# Reading an antibody interface with GvpG

The target is GvpG, a bacterial gas vesicle protein. Its site is a mostly helical surface that mixes charged side chains with leucines and tyrosines. The binder is an antibody Fv with heavy and light variable domains.

Target sequence: MVIKGVIKIFETIIDYAEKEYYSTPAIQKKLMELNILYEEGKILKKEYEKTQDDLIERLLESRQKESDEQED

Starting design: VH: EVQLVQSGAEVKKPGASVKVSCKASGYTFTEYNMHWVRQAPGQGLEWIGGINPLTGGRFYRRKFQGRVTMTADTSTSTVYMELSSLRSEDTAVYYCARLDRKYSYSFGYWGQGTLVTVSS VL: DVQVTQSPSSLSASVGDRVTITCRSSQSLSDDDGDDDLSWYLHKPGKAPQLLIYEASNRASGVPDRFSGSGSGTDFTLTISSLQPEDFATYYCQQDLYPNSTFGQGTKVEIK

Predicted complex (target, then binder):
Amino acid sequence: MVIKGVIKIFETIIDYAEKEYYSTPAIQKKLMELNILYEEGKILKKEYEKTQDDLIERLLESRQKESDEQED
Amino acid sequence: EVQLVQSGAEVKKPGASVKVSCKASGYTFTEYNMHWVRQAPGQGLEWIGGINPLTGGRFYRRKFQGRVTMTADTSTSTVYMELSSLRSEDTAVYYCARLDRKYSYSFGYWGQGTLVTVSS
Amino acid sequence: DVQVTQSPSSLSASVGDRVTITCRSSQSLSDDDGDDDLSWYLHKPGKAPQLLIYEASNRASGVPDRFSGSGSGTDFTLTISSLQPEDFATYYCQQDLYPNSTFGQGTKVEIK
Repeated sequence: MVIKGVIKIFETIIDYAEKEYYSTPAIQKKLMELNILYEEGKILKKEYEKTQDDLIERLLESRQKESDEQED
Repeated sequence: EVQLVQSGAEVKKPGASVKVSCKASGYTFTEYNMHWVRQAPGQGLEWIGGINPLTGGRFYRRKFQGRVTMTADTSTSTVYMELSSLRSEDTAVYYCARLDRKYSYSFGYWGQGTLVTVSS
Repeated sequence: DVQVTQSPSSLSASVGDRVTITCRSSQSLSDDDGDDDLSWYLHKPGKAPQLLIYEASNRASGVPDRFSGSGSGTDFTLTISSLQPEDFATYYCQQDLYPNSTFGQGTKVEIK
């Protein structure tokens, strides 16, 4: 849903109802897309910050999973 | 405890550049965005821009675009702000400030400030 | 850019006085959740600014009870119920809803 030039983050970047695992490249791409939307003024500050925090948490989890899989 | 320690005062001539550092400790450096705010003599606070130290994503107030560059060094937990083509009106105290999610992304922690003086 | 304007620009007060500072925004600072993204800071010369109030009315950790924030939409107030010697400083409001964050011009609270 778009509210007067501001796009709801759920419809563009991430679905909060889904706790799906994303690969590290996929998360990095989503972070880039989020930053573009913010630079374009399409997201309010708190939505940008909250979504960035969630993506970063997922990024750290993805990197840890990749590290664990490489111990063999 | 969270600490932000900035580099020392600088005196520059017009047209030069200045690079101010802000070293963070007491928290996981890459988990929080770092911003810069300045105060010119006799003036209020002015937001300059911010950087995410994990992703390198950054955004600047339009007034400073083209003259400011922010970088982060995760190995030393340090953010840098470089301002080029200095003018006398850039004379100010420059503060780094951490966005703090427990305060709904307000600036909960600030560096001690770095005086930059631009004079002939 | 969203502008925030403080009133008064300066005031003189004595220890024990009740002090009221207002902040007016050129646009509503209410977000979709009904929160008002307006912060208040205290700043003394030679010191770092200090966060006092976030989201219009919540005190930051360690901020004394004498500081309170109120208001919504476009009109906000910082109140110091009984001024103490350490409260003589300049106070700034900040809008925190839109990407280009802006501060008020400041209110200097001086000893009478």

Numbering runs sequentially along each chain and follows no antibody scheme. All structures here are predicted, and each outcome comes from comparing computed interfaces, with nothing measured. Each mutant is made from the best design so far, and its replacements carry forward only if it improves on that design.

## The heavy-chain loops

Heavy N33 hydrogen-bonds to target E49 and Q52, and heavy R101 forms a salt bridge with target D53. Does heavy N33->Y + R101->K leave predicted binding intact?

Result: No, predicted binding is severely impaired, and the complex cannot be modelled reliably. Tyrosine may crowd a small polar site, or lysine may fail to reproduce arginine's pairing. The two effects cannot be separated here.

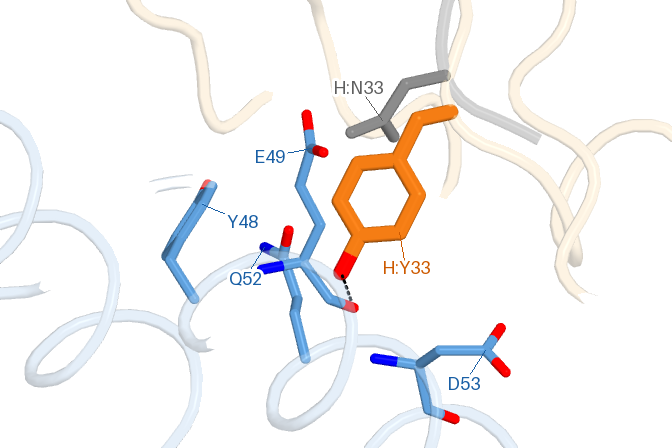
Heavy N33->Y, with the old side chain gray, the new one orange, and target Y48, E49, Q52 and D53 blue. Dashes in these pictures mark polar contacts in a single prediction; the text follows the consensus of the predictions, so the two can differ.

Heavy Y105, in CDR-H3, lies against target K46, E49 and K50, hydrogen-bonds to D53 and makes a backbone hydrogen bond with K45. Does heavy Y105->K bring stronger predicted binding?

Result: No, predicted binding weakens greatly, with no dependable placement on the target. A flexible lysine probably cannot supply the ring's broad surface, and it brings positive charge near the target's lysines.

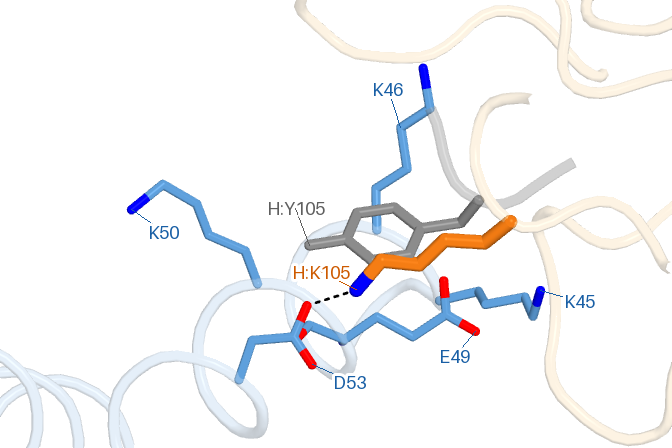
Heavy Y105->K beside target K45, K46, E49, K50 and D53.

Heavy F59, in CDR-H2, rests against target Y38 and Y48. Would heavy F59->V be preferred for engaging the target?

Result: No, the best design so far is predicted to bind far better. The mutant's position is uncertain. Valine is hydrophobic too, but is probably too short to span the two tyrosines.

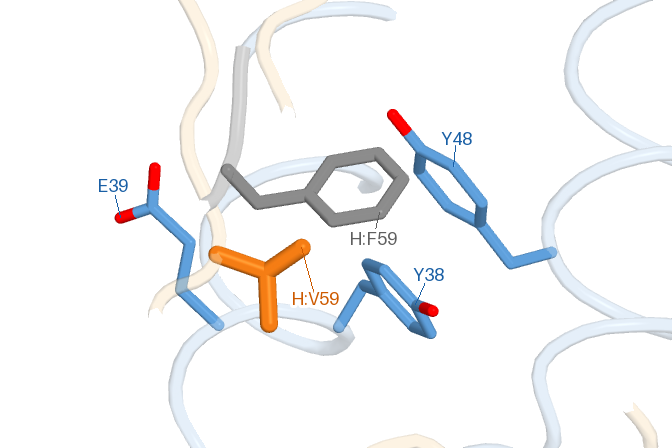
Heavy F59->V beside target Y38, E39 and Y48.

Heavy R58 only grazes target N35 and E39, next to the contact of heavy F59 with the two tyrosines. Would you expect heavy R58->N + F59->G to destabilise the complex?

Result: Yes, it is predicted to be greatly destabilised, and no convincing arrangement emerges. Losing the ring could suffice, as the valine mutant suggests, although the asparagine's contribution is unknown.

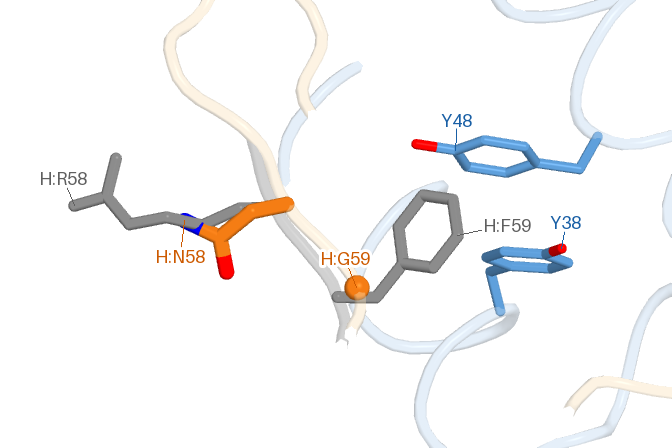
Heavy R58->N + F59->G laid onto the earlier design's pose, with target Y38 and Y48.

## The charged patch and its neighbours

Light D31, in CDR-L1, forms a salt bridge with target K46. What is your verdict on light D31->Y: tighter, looser or the same predicted binding?

Result: About the same, as modelled. The tyrosine trades the salt bridge for contact with target L44 and E47, and light D32 no longer sits near the like charge of E47. These gains and losses may cancel.

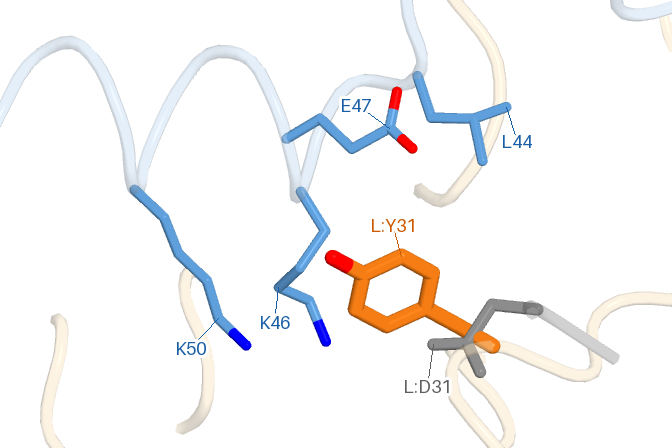
Light D31->Y beside target L44, K46, E47 and K50.

Heavy R101 pairs with target D53, while light Y98, in CDR-L3, lies against target L44. In which direction does heavy R101->Y + light Y98->E shift predicted affinity?

Result: Downward; predicted affinity drops steeply, leaving no trustworthy contacts to inspect. The mutant removes a charge pair and puts an acid by a hydrophobic residue, and either could be costly.

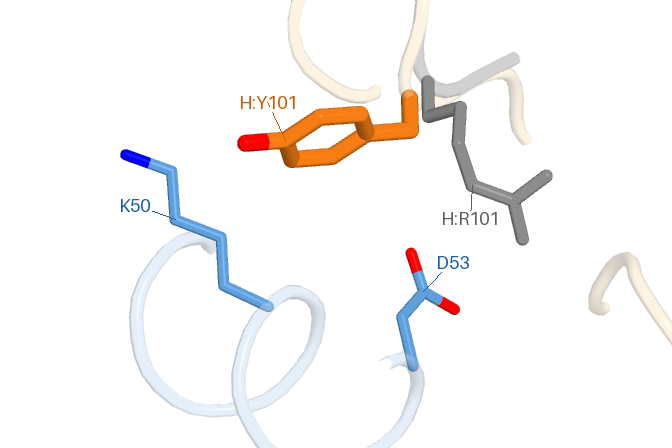
Heavy R101->Y laid onto the earlier design's pose, with target K50 and D53.

The ring of heavy Y105 covers target K46, E49 and K50. Does heavy Y105->R leave predicted binding intact?

Result: No, predicted binding is badly impaired, and the bound arrangement is unresolved. Arginine has a flat, hydrogen-bonding tip, but its charge and flexibility may make it a poor substitute for the ring.

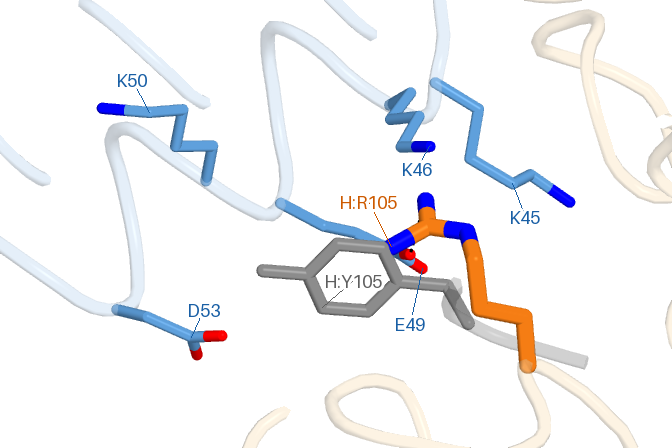
Heavy Y105->R beside target K45, K46, E49, K50 and D53.

Light D96 touches target K45 and forms a salt bridge with it, and light Y98 contacts target L44. Does light D96->W + Y98->I bring stronger predicted binding?

Result: No, predicted binding is much weaker, with no reliable model of the complex. Tryptophan removes a charge partner and may crowd the lysine, though the isoleucine could share the blame.

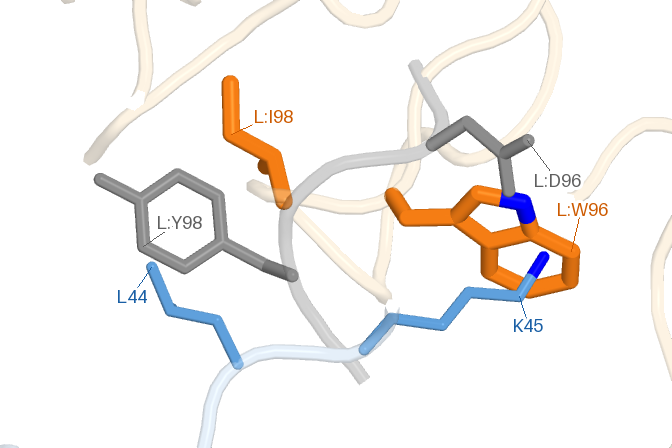
Light D96->W + Y98->I laid onto the earlier design's pose, with target L44 and K45.

Heavy Y105 combines packing along the target helix with a hydrogen bond to target D53. Would heavy Y105->N be preferred for engaging the target?

Result: No, the best design so far is expected to bind far better. The mutant cannot be placed with confidence. Since neutral asparagine also fares badly, loss of the ring explains this position better than positive charge alone.

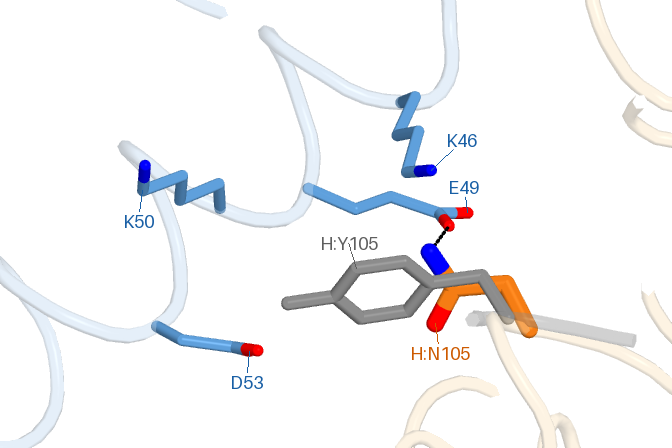
Heavy Y105->N beside target K46, E49, K50 and D53.

In CDR-H2, heavy N52 touches and hydrogen-bonds to target Q52, and heavy F59 meets target Y38 and Y48. Would you expect heavy N52->K + F59->Y to destabilise the complex?

Result: Yes, strong destabilisation is predicted, and the new contacts are uncertain. Lysine may be too long for the asparagine's site, or the added hydroxyl may fit poorly. Neither replacement is tested alone.

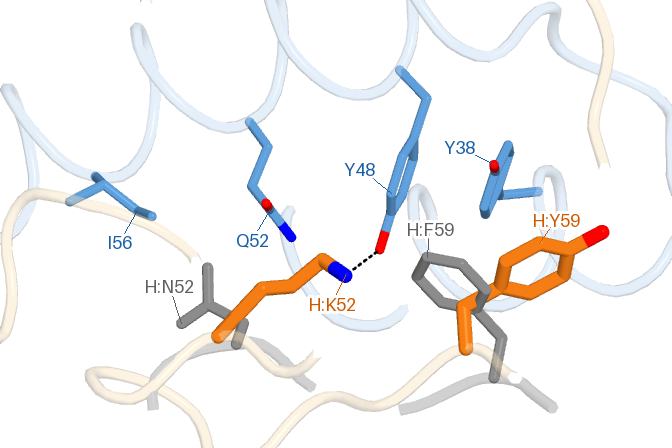
Heavy N52->K + F59->Y beside target Y38, Y48, Q52 and I56.

Light D32, in CDR-L1, sits close to another acid, target E47. What is your verdict on light D32->E: tighter, looser or the same predicted binding?

Result: Essentially the same predicted binding. The glutamate leaves target E47 and brushes I7, while light Y98 gains contact with target I3. These shifts appear to count for little, and the starting design is retained.

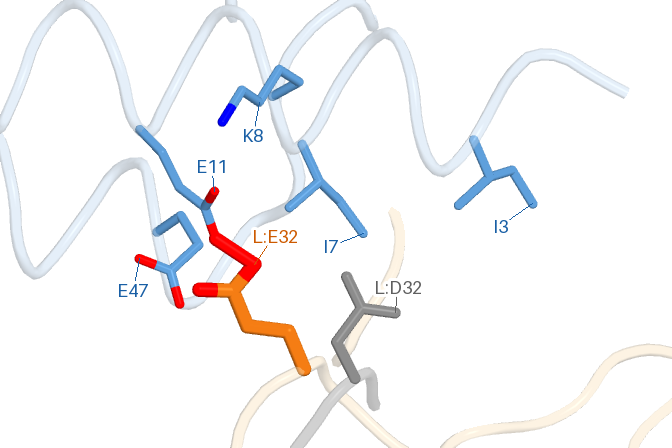
Light D32->E with target I3, I7, K8, E11 and E47.

Light Y98 rests its ring on target L44. In which direction does light Y98->V shift predicted affinity?

Result: Upward; predicted affinity rises, and this mutant becomes the best design so far. Valine only skims target L44 and K45, so the contacts do not explain the gain. A smaller side chain may let the loop settle more easily.

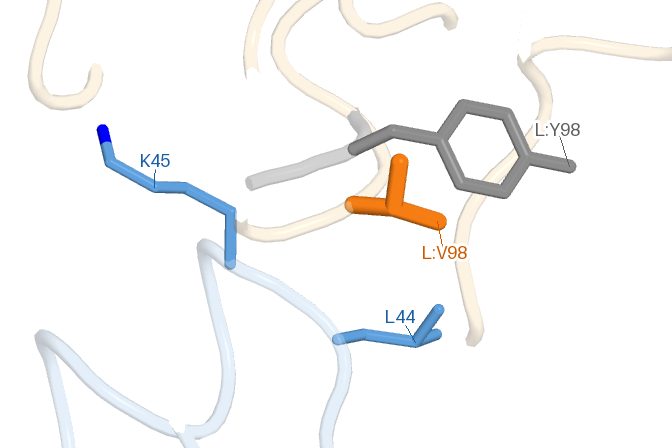
Light Y98->V beside target L44 and K45.

Heavy R101, in CDR-H3, supplies a positive partner for target D53. Does heavy R101->Y on its own leave predicted binding intact?

Result: No, predicted binding suffers greatly, and no clear binding mode remains. Neutral tyrosine cannot form the salt bridge, which is the likely cause. This replacement could also account for the earlier loss alongside light Y98->E.

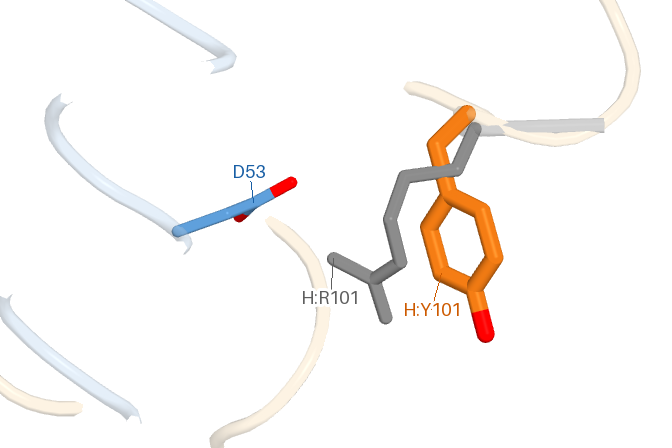
Heavy R101->Y laid onto the earlier design's pose, with target D53.

Heavy Y105 lies across target K46, E49 and K50, and light D32 is near the like charge of target E47. Does heavy Y105->R + light D32->S bring stronger predicted binding?

Result: No, predicted binding weakens sharply, and the interface is poorly defined. Arginine at this position was already damaging alone, and any repulsion that serine relieves apparently cannot compensate.

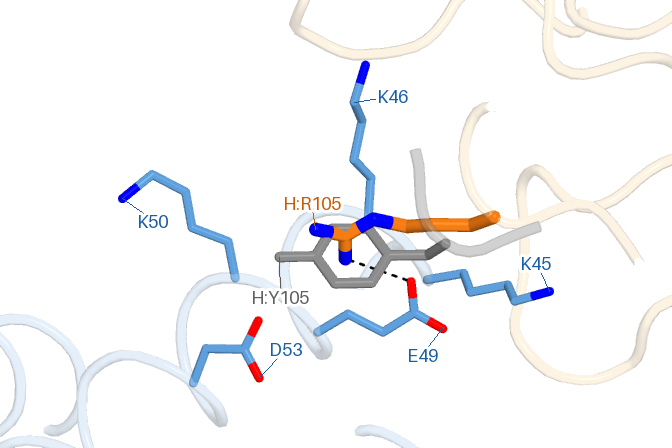
Heavy Y105->R with target K45, K46, E49, K50 and D53.

## The target surface from L31 to E49

Heavy G57, in CDR-H2, scarcely reaches target N35, and heavy L99, in CDR-H3, lies against target E49. Would heavy G57->L + L99->I be preferred for engaging the target?

Result: Yes, it is predicted to bind far better, and both replacements carry forward. Heavy L57 covers target L31, M32 and N35, while heavy I99 only grazes E49. Target E39 gains contact with heavy F59 and a backbone hydrogen bond from heavy Y60. Heavy N33 switches a hydrogen bond from target E49 to Y48, and heavy Y105 loses its contacts with target K50 and D53. Covering the hydrophobic patch is a plausible reason for the gain, but neither replacement is isolated.

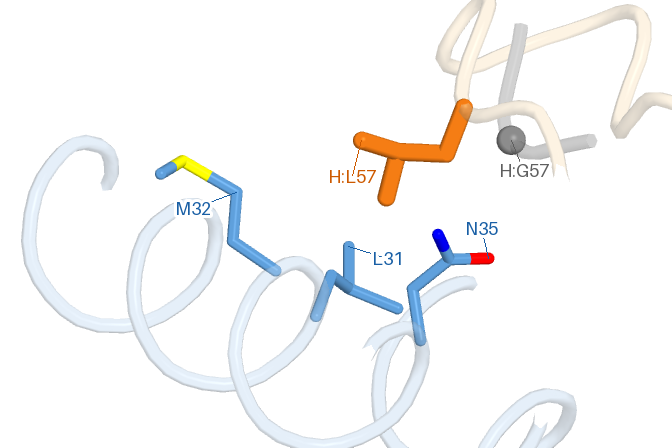
Heavy G57->L beside target L31, M32 and N35.

In CDR-L3, light P99 sits against target Y38, G41 and I43, and light S101 makes marginal contact with target K45. Would you expect light P99->S + S101->E to destabilise the complex?

Result: No, it is predicted to be stabilised, and both replacements are kept. Light S99 touches target Y38 and hydrogen-bonds to the backbone of Y38 and G41. Light E101 hydrogen-bonds to target Y38 and lies along K45, forming a salt bridge as light D96 loses its own. Light V98 now rests on target L44. Together the replacements probably satisfy polar groups around the end of the helix.

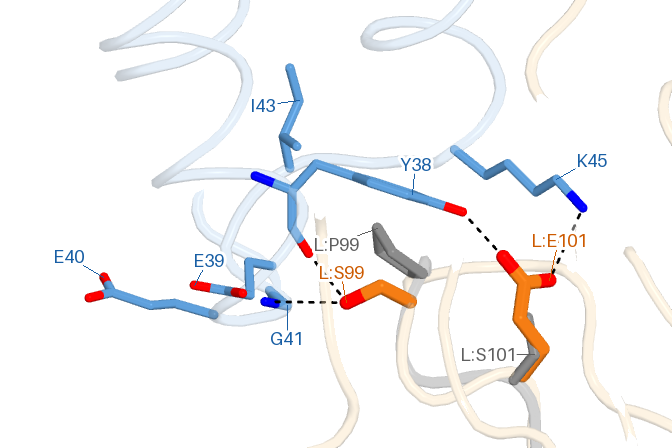
Light P99->S + S101->E beside target Y38, E39, E40, G41, I43 and K45.

Heavy I99 brushes target K45 and E49, and light S30, in CDR-L1, has no consistent target contact. What is your verdict on heavy I99->T + light S30->L: tighter, looser or the same predicted binding?

Result: About the same, as computed, so neither is kept. Heavy T99 just reaches target E49, and light L30 finds no lasting partner. Heavy Y105 regains its hydrogen bond to target D53 but loses contact with K46. The hydrogen bond from heavy N52 to target Q52 and a salt bridge from light D32 to target K4 also disappear. Both replaced positions may be tolerant because they touch so little.

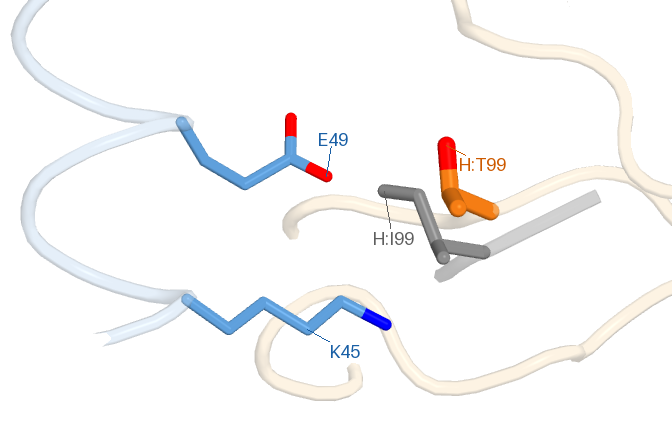
Heavy I99->T beside target K45 and E49.

Light D32 touches target K4 and L44, pairing with K4 while sitting near acidic E47. Light E101 bonds to target Y38 and K45. In which direction does light D32->I + E101->D shift predicted affinity?

Result: Downward; predicted affinity drops. Light I32 rests on target E47 without the K4 salt bridge, and light D101 holds no steady contact. Heavy N33 shifts from target Y48 to E49, which also gains a hydrogen bond from heavy H35. Light D31 and V98 lose their packing against target K46 and L44, respectively. Aspartate may be too short to reach glutamate's partners, but the lost K4 pairing could matter too.

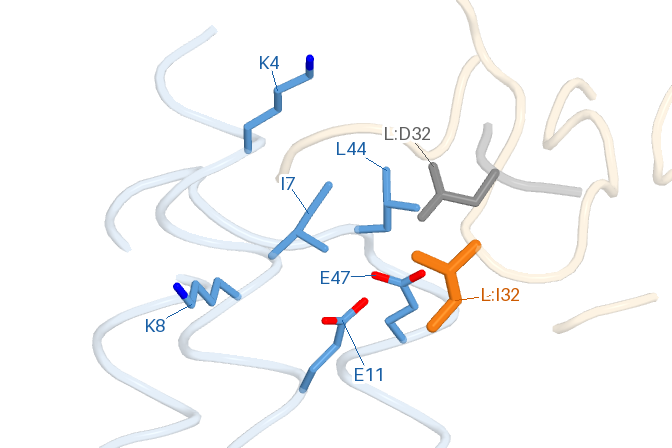
Light D32->I with target K4, I7, K8, E11, L44 and E47.

## The whole interface

The overall best design carries heavy G57->L + L99->I and light Y98->V + P99->S + S101->E. Its interface is modelled with confidence, and it is predicted to bind far better than the starting design.

Final design: VH: EVQLVQSGAEVKKPGASVKVSCKASGYTFTEYNMHWVRQAPGQGLEWIGGINPLTGLRFYRRKFQGRVTMTADTSTSTVYMELSSLRSEDTAVYYCARIDRKYSYSFGYWGQGTLVTVSS VL: DVQVTQSPSSLSASVGDRVTITCRSSQSLSDDDGDDDLSWYLHKPGKAPQLLIYEASNRASGVPDRFSGSGSGTDFTLTISSLQPEDFATYYCQQDLVSNETFGQGTKVEIK

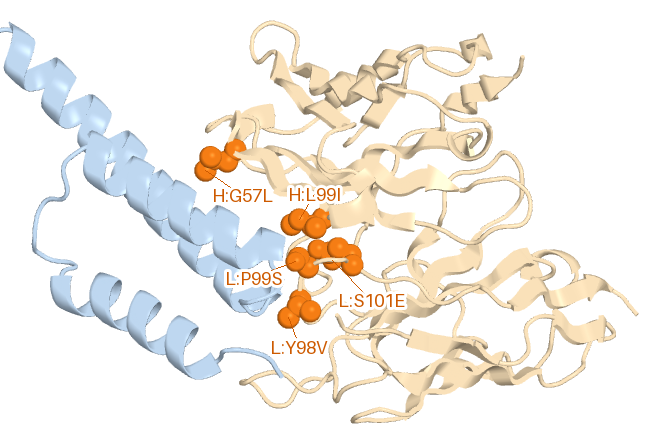
The final complex, with the target pale blue, the binder pale orange and side chains that differ from the start as orange spheres.

The predictions most clearly favor three heavy-chain side chains, each tested by single replacements: aromatic F59 against target Y38, aromatic Y105 across target K46 and E49, and positive R101 opposite target D53. They disfavor shrinking F59, exchanging the Y105 ring for a basic or small polar side chain, and trading R101 for tyrosine.

Evidence from paired replacements is less specific. It favors hydrophobic heavy L57 over target L31 and M32, a small hydrogen-bond donor at light 99, and an acid with glutamate's reach at light 101 for target K45 and Y38. It also suggests keeping small polar residues at heavy 33 and 52, facing target Q52, and avoiding bulk at light 96.

Elsewhere on the light chain, the predictions prefer compact valine to tyrosine at position 98 beside target L44. The favored design also surrounds target K46 with acidic light D31, D35, D37 and E55, although D31 can give way to tyrosine with little predicted change.